# Designing a minibinder against a DUF1643 protein

The target is a DUF1643 domain-containing protein from *Bradyrhizobium*.

Target sequence: MEAMKSAIISSCGLYRYDLRRDWDANLQPLVLGMLKPSKADHKIDDPTIVRGVYRAKTMNCGSLIVWNLGAGRATEPQDWMAMPDPIGPDNDRHIRDILTECKERNGIAVAGWGVYGDFMNRDLAAMEIAHTVQLPGSRGPVEQIPDDSVLKNTYYRVIDKPSASSGL

Starting minibinder sequence: MSNITPEQFEEVYQKALADAKSQLEFGKENGIEAKDLDDFDLGMIAIAFGVSDEAIRKALMKRIKEELSK

Backbone model:
């Protein structure tokens, strides 16, 4: 395991912009975009982070870097959506910095935010940032990208669809 | 992955299922309650095994979910 743990949390404690687990600097990072922060911080893992580390290791990655559509710290999505500012004033800047790092390190970028990602058009905002930093696999206009139009390359992928048609 | 034969799908399915079982075991070993894998976990497994086509991904996730619920 032997991971180094870090996180960037706002001085007021309300926002977590960046969470990292690092164990092999010679391997590319797994860069995971989620809906909102879990309970994890610079010292404590929760089930979401434990599973993310497991996945990063099975994908032959040397680190996990987690960012969120909104940086507001809340237990449940509905509580997060009810925050006065669920996004956070610095969140878009941190997203840009993380995705730029992903590109520079040839990392694997994954959009993992799920069905609530269209809240406040955050899914579109994040995809626009990914396109702006020219991540491979962030092709085309954001509004035309289906959930799984991602190339098999290691830089960016969309995992879930919005739930509007989720009759599965 | 635009076309996949039933044999190719079955091969990917067996590998992905084994990985899903390993993830459940990892959760237990690390003191984490590993109930059911959710759609995020299953989607990440599909990506890890190179399945980016939505229809194939959903078929894979459905079969894994069904098998694990037995």
């Amino acid at each position: 395991m032997e991971a180094m743990k870090s996180a960037i949390i706002s001085s007021c404690g309300l926002y977590r912009y960046d969470l990292r687990r690092d164990w092999d600097a010679n391997l590319q990072p797994l860069v995971l975009g989620m809906l909102k922060p879990s309970k994890a911080d610079h010292k404590i893992d929760d089930p979401t982070i434990v599973r993310g580390v497991y996945r990063a290791k099975t994908m032959n990655c040397g680190s996990l870097i987690v960012w969120n559509l909104g940086a507001g710290r809340a237990t449940e999505p509905q509580d997060w959506m009810a925050m006065p500012d669920p996004i956070g004033p610095d969140n878009d800047r941190h997203i840009r910095d993380i995705l730029t790092e992903c590109k520079e390190r040839n990392g694997i970028a994954v959009a993992g935010w799920g069905v609530y990602g269209d809240f406040m058009n955050r899914d579109l905002a994040a995809m626009e940032i990914a396109h702006t930093v020219q991540l491979p696999g962030s092709r085309g206009p954001v509004e035309q990208i289906p959930d799984d139009s991602v190339l098999k390359n290691t830089y960016y992928r969309v995992i879930d669809k919005p739930s509007a048609s989720s009759g599965l | 992955m635009s076309n996949i034969t039933p044999e190719q799908f079955e091969e990917v399915y067996q590998k992905a299922l084994a990985d899903a079982k390993s993830q459940l075991e990892f959760g237990k070993e690390n003191g984490i309650e590993a109930k059911d894998l959710d759609d995020f976990d299953l989607g990440m497994i599909a990506i890890a095994f190179g399945v980016s086509d939505e229809a194939i991904r959903k078929a894979l996730m459905k079969r894994i979910k069904e098998e694990l619920s037995k």

All structures and outcomes described here are computed predictions, not measurements.

## 1. Positions 39 and 54

The variant with asparagine in place of binder Asp39 and phenylalanine in place of Glu54 is predicted to bind better than the starting design, and becomes the incumbent.

Neither original acid has a steady partner. As the binder shifts, Asn39 in helix 2 hydrogen-bonds to the backbone of target Val150 and rests against target Leu151, while Phe54 in helix 3 meets the target's nonpolar Ile145 and Pro146. Either replacement could account for the gain.

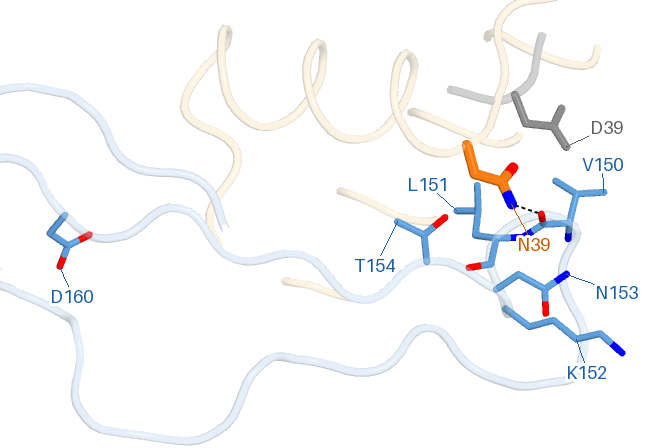
Asparagine (orange) in place of binder Asp39 (gray), with target residues including Val150 and Leu151 in blue. Dashes in these pictures mark polar contacts in a single prediction; some don't hold up in repeat predictions, and the text doesn't count them.

## 2. Positions 19 and 48

With the incumbent as the baseline, leucine in place of binder Asp19 and aspartate in place of Ala48 sharply lower predicted affinity.

In the incumbent, Asp19 in helix 1 hydrogen-bonds to target Tyr54 and forms a salt bridge with target Arg55, while Ala48 in helix 2 lies against target Met59. The variant cannot be placed reliably on the target. Removing a charge pair and setting an acid beside methionine are both plausible causes.

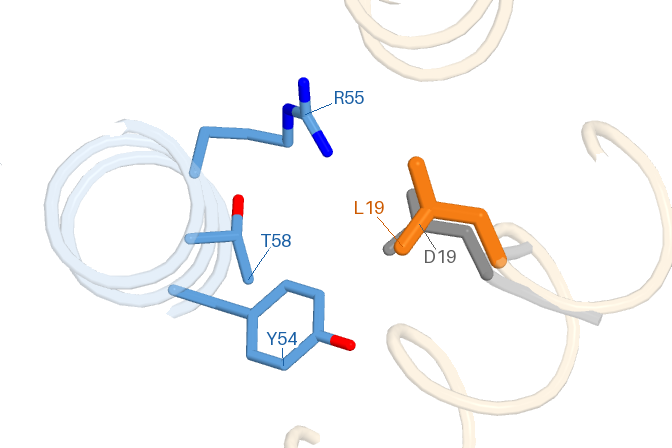
Leucine in place of binder Asp19, with target Tyr54, Arg55 and Thr58.

## 3. Positions 19 and 45

Tyrosine in place of binder Asp19, together with glutamine in place of Ile45, strongly disfavors modelled binding.

Again no dependable complex emerges. Like leucine, tyrosine cannot supply a negative charge to target Arg55. Binder Ile45 only grazes that arginine, but a polar substitute might disturb the packing of helix 2, so the loss cannot be assigned to position 19 alone.

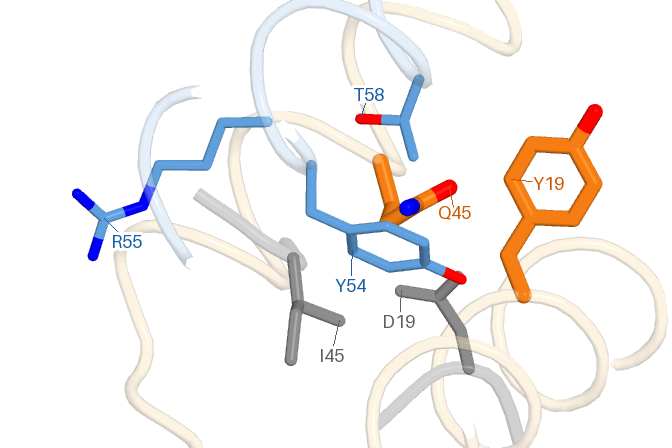
Tyrosine in place of binder Asp19 and glutamine in place of Ile45, with target Tyr54, Arg55 and Thr58.

## 4. Position 54

With tryptophan in place of binder Phe54, predicted binding appears unaffected, and phenylalanine stays.

The larger ring leaves target Ile145 and Pro146 for target Glu143, Leu151 and Tyr156, and adds a hydrogen bond to Glu143. One set of contacts seems to be worth about as much as the other.

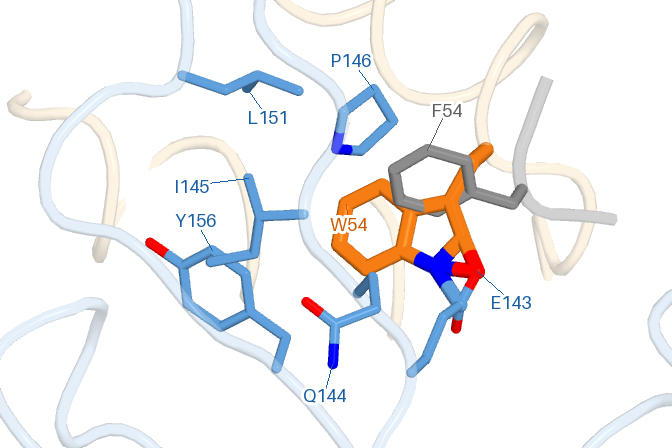
Tryptophan in place of binder Phe54, with target Glu143, Ile145, Pro146, Leu151 and Tyr156.

## 5. Positions 35 and 45

The variant with arginine in place of binder Lys35 and methionine in place of Ile45 looks, in prediction, like a far worse binder than the incumbent.

The loop residue Lys35 has no steady contact, whereas Arg35 comes close to target Arg51 and may repel it. Met45 finds no lasting partner. The binder shifts, and its Asp19 and Gln23 lose hydrogen bonds to target Tyr54. Charge repulsion, the loss of isoleucine or both may be responsible.

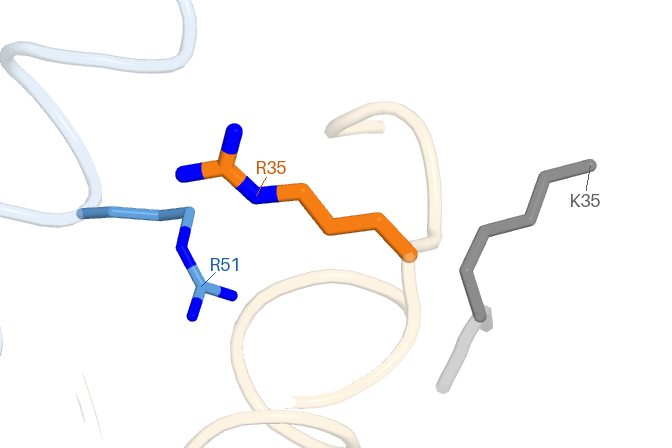
Arginine in place of binder Lys35 near target Arg51, with the old binder laid onto the new pose.

## 6. Positions 23 and 39

Relative to the incumbent, aspartate in place of both binder Gln23 and Asn39 lowers computed affinity.

Gln23 in helix 1 hydrogen-bonds to target Tyr54 and Arg55. Asp23 instead forms salt bridges with target Arg51 and Arg55, but binder Asp38 loses its own bridge to Arg51, suggesting that the acids compete. Asp39 still touches target Leu151 but lacks the hydrogen bond to the target's Val150 backbone, possibly because it has no amide to donate one.

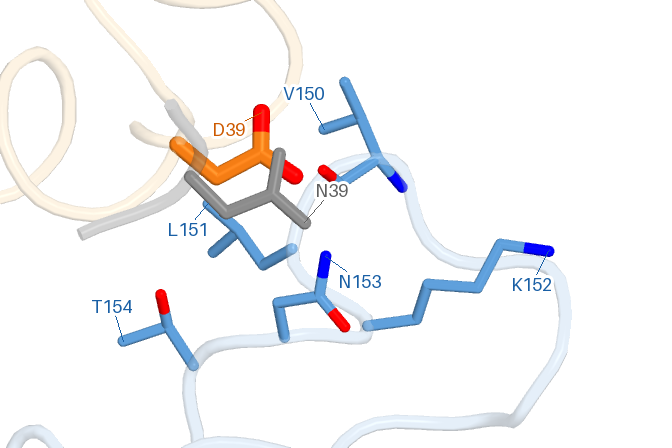
Aspartate in place of binder Asn39, with target Val150, Leu151 and Lys152.

## 7. Positions 34 and 52

Glutamine in place of binder Ala34 and threonine in place of Ser52 together favor predicted binding. Both are carried into the new incumbent.

Neither loop position has a steady contact beforehand. Afterward Gln34 just brushes target Arg51, and Thr52 still has no partner. The binder shifts, and its Lys58 loses a salt bridge with target Asp148. These contacts do not explain the gain.

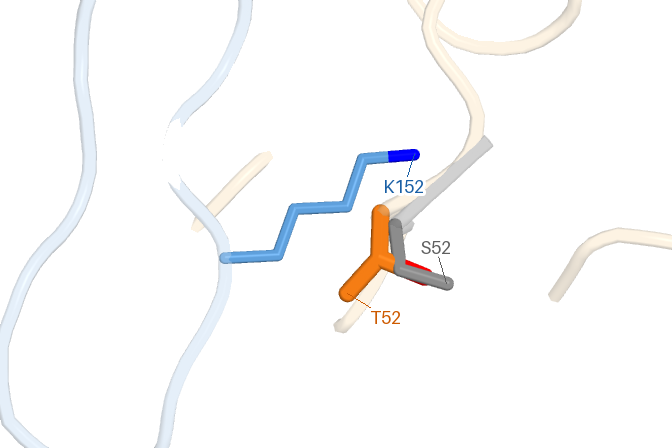
Threonine in place of binder Ser52, with target Lys152 and the old binder laid onto the new pose.

## 8. Position 58

With leucine in place of binder Lys58, modelled binding appears unchanged, so the incumbent stands.

The lysine, in helix 3, now has no steady partner. Leucine settles against target Ile145 and Pro146, and binder Met61 reaches target Tyr156 as the complex adjusts. Extra nonpolar contact from this helix seems to add little.

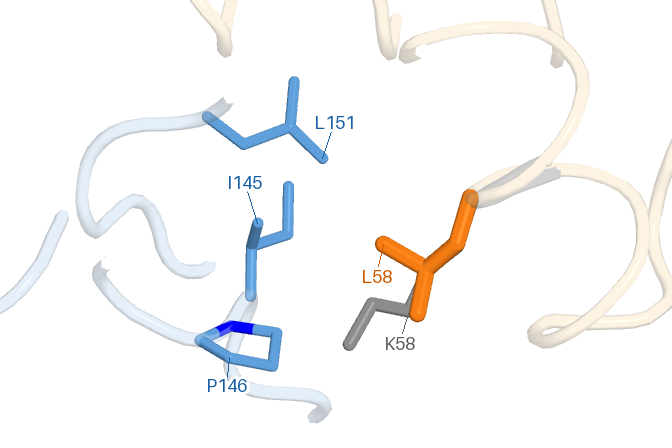
Leucine in place of binder Lys58, with target Ile145, Pro146 and Leu151 and the old binder laid onto the new pose.

## 9. Position 26

The variant with tryptophan in place of binder Phe26 is predicted to be a better binder than the incumbent, and succeeds it.

Phe26 in helix 1 lies against target Val50 and Tyr54. Tryptophan keeps both contacts and extends to target Arg51, whose long side chain and flat charged group suit a broad aromatic ring. The binder shifts, and its Asp19 and Ser22 lose hydrogen bonds to target Tyr54. The wider packing apparently outweighs that loss.

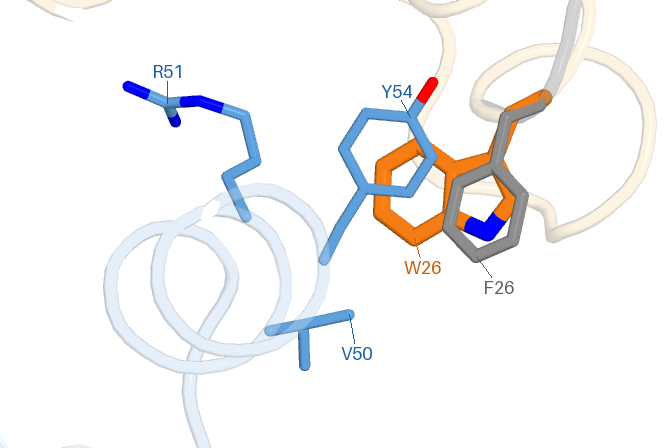
Tryptophan in place of binder Phe26, with target Val50, Arg51 and Tyr54 and the old binder laid onto the new pose.

## 10. Positions 26 and 45

Against this new baseline, valine in place of binder Trp26 and tryptophan in place of Ile45 greatly reduce predicted affinity.

The small valine retains only target Tyr54, giving up Val50 and Arg51. The binder shifts, and its Met44 loses contact with target Leu30. Trp45, like isoleucine, merely skims target Arg55. Losing the ring at position 26 probably matters, although added bulk at position 45 may also strain the binder.

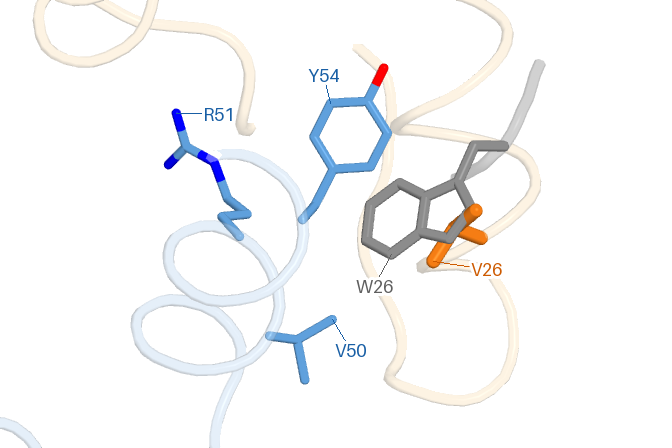
Valine in place of binder Trp26, with target Val50, Arg51 and Tyr54.

## 11. Position 54

Tyrosine in place of binder Phe54 has a neutral influence on computed binding and is not retained.

Phenylalanine rests on target Ile145, whereas tyrosine has no steady contact in the shifted complex. The Ile145 contact therefore seems dispensable.

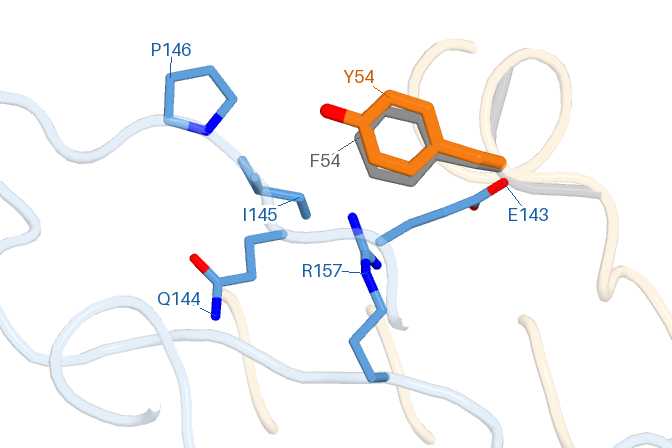
Tyrosine in place of binder Phe54, with target Glu143, Ile145 and Pro146 and the old binder laid onto the new pose.

## 12. Positions 48 and 57

With methionine in place of binder Ala48 and tryptophan in place of Arg57, predicted binding appears diminished.

Alanine fits against target Met59, but the longer methionine lies against target Arg55 and Thr58 instead. In helix 3, Trp57 loses the arginine's glancing contact with target Tyr155 and Tyr156. The binder moves, and its Trp26 and Gln34 no longer press on target Arg51. Crowding at position 48 is a plausible cause, though the replacements are not tested separately.

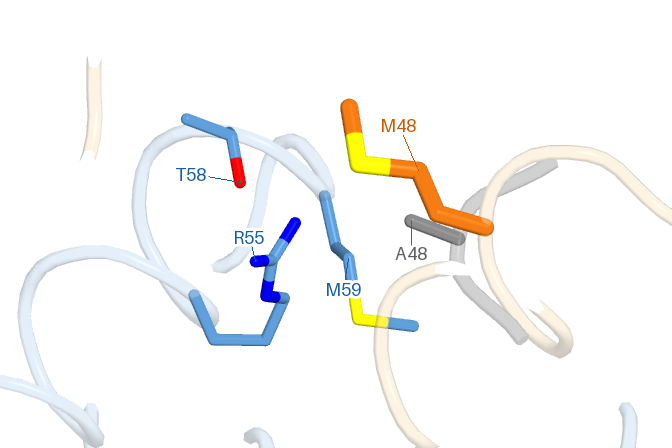
Methionine in place of binder Ala48, with target Arg55, Thr58 and Met59.

## 13. Position 34

The variant with glutamate in place of binder Gln34 is modelled as a worse binder than the incumbent.

In the incumbent, Gln34 now lies against target Arg51. Glutamate might be expected to pair with that arginine, yet it only grazes it and target Pro47. Binder Asp38 loses its salt bridge to Arg51, and binder Trp26 loses its packing there. Another acid apparently upsets an arrangement in which the arginine already has partners.

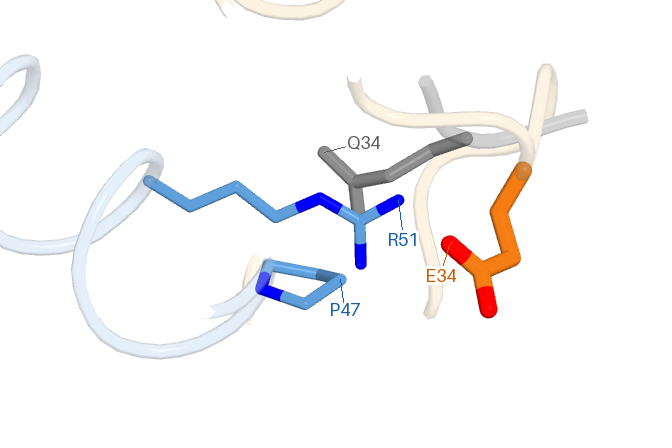
Glutamate in place of binder Gln34, with target Pro47 and Arg51 and the old binder laid onto the new pose.

## 14. Position 26

Compared with the incumbent, histidine in place of binder Trp26 lowers predicted affinity.

The smaller, more polar ring keeps target Tyr54 but loses Val50 and Arg51. Binder Asp19 and Gln23 regain hydrogen bonds to target Tyr54 without making up the difference. Together with the phenylalanine and valine variants, this suggests that position 26 needs a broad surface, and that being aromatic is not enough.

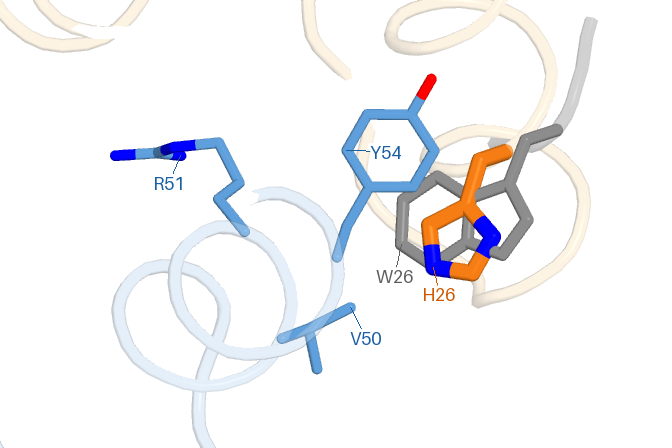
Histidine in place of binder Trp26, with target Val50, Arg51 and Tyr54.

## 15. Position 54

Glutamate in place of binder Phe54 neither favors nor disfavors modelled binding, and the incumbent stays.

Restoring the starting residue removes the contact with target Ile145 at no evident cost. This points to Asn39 as the likelier source of the first variant's gain, although the binder has since changed elsewhere.

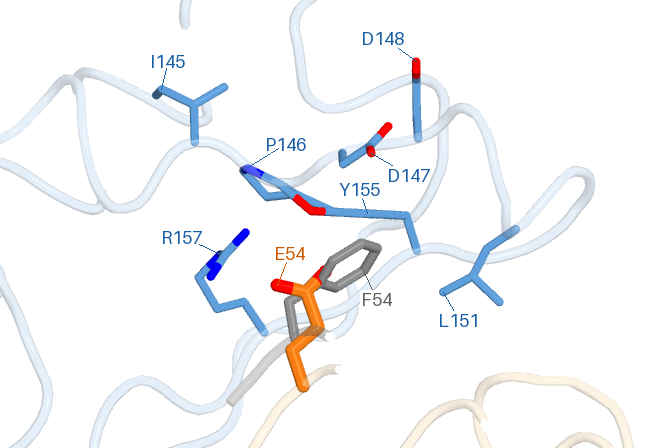
Glutamate in place of binder Phe54, with target Ile145, Pro146 and Leu151.

## 16. Positions 4 and 50

With methionine in place of binder Ile4 and asparagine in place of Gly50, predicted binding appears unaffected. Neither replacement is kept.

Both positions lie in loops. Position 4 has no steady contact with either side chain, and Asn50 loses only the glycine's faint touch on target Gly167, so little seems to be at stake.

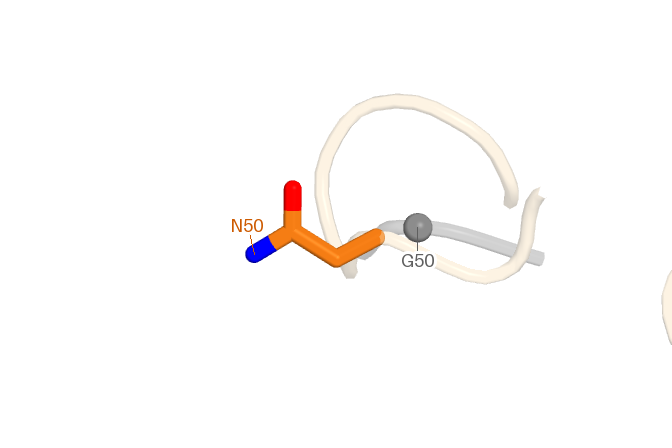
Asparagine in place of binder Gly50, with no target residue close enough to be drawn.

## The resulting design

The best design overall is variant 9, which is predicted to bind far better than the starting design. It differs from the start by Trp26, Gln34, Asn39, Thr52 and Phe54.

Final sequence: MSNITPEQFEEVYQKALADAKSQLEWGKENGIEQKDLDNFDLGMIAIAFGVTDFAIRKALMKRIKEELSK

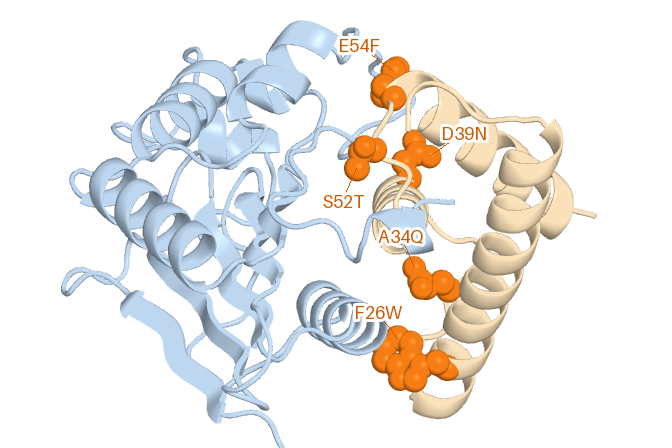
The whole final complex, with the target in pale blue, the binder in pale orange and side chains that differ from the start as orange spheres.

## What this target wants from a binder

The predictions favor a broad aromatic side chain at binder position 26, covering target Val50, Arg51 and Tyr54. Tryptophan outperforms both phenylalanine and histidine. Around it, the favored design pairs binder Asp38 and Asp41 with target Arg51, and binder Asp19 with target Arg55. Neutral amides fill positions 23, 34 and 39, although only at 34 is the preference over an acid isolated.

Helix 2 supplies nonpolar contacts: Phe40 meets target Leu32 and Met34, Met44 meets target Leu30, Arg55 and Val110, Ile47 meets target Tyr156, and the small Ala48 meets target Met59. The first three binder residues are never varied, so their importance is inferred from structure alone. Binder positions 54 and 58 tolerate quite different side chains.

The predictions argue against shrinking position 26 or adding acids near target Arg51. On the weaker evidence of paired replacements, they also discourage bringing a positive charge close to that arginine, removing binder Asp19, replacing Ile45, or putting a charged or bulky residue at position 48.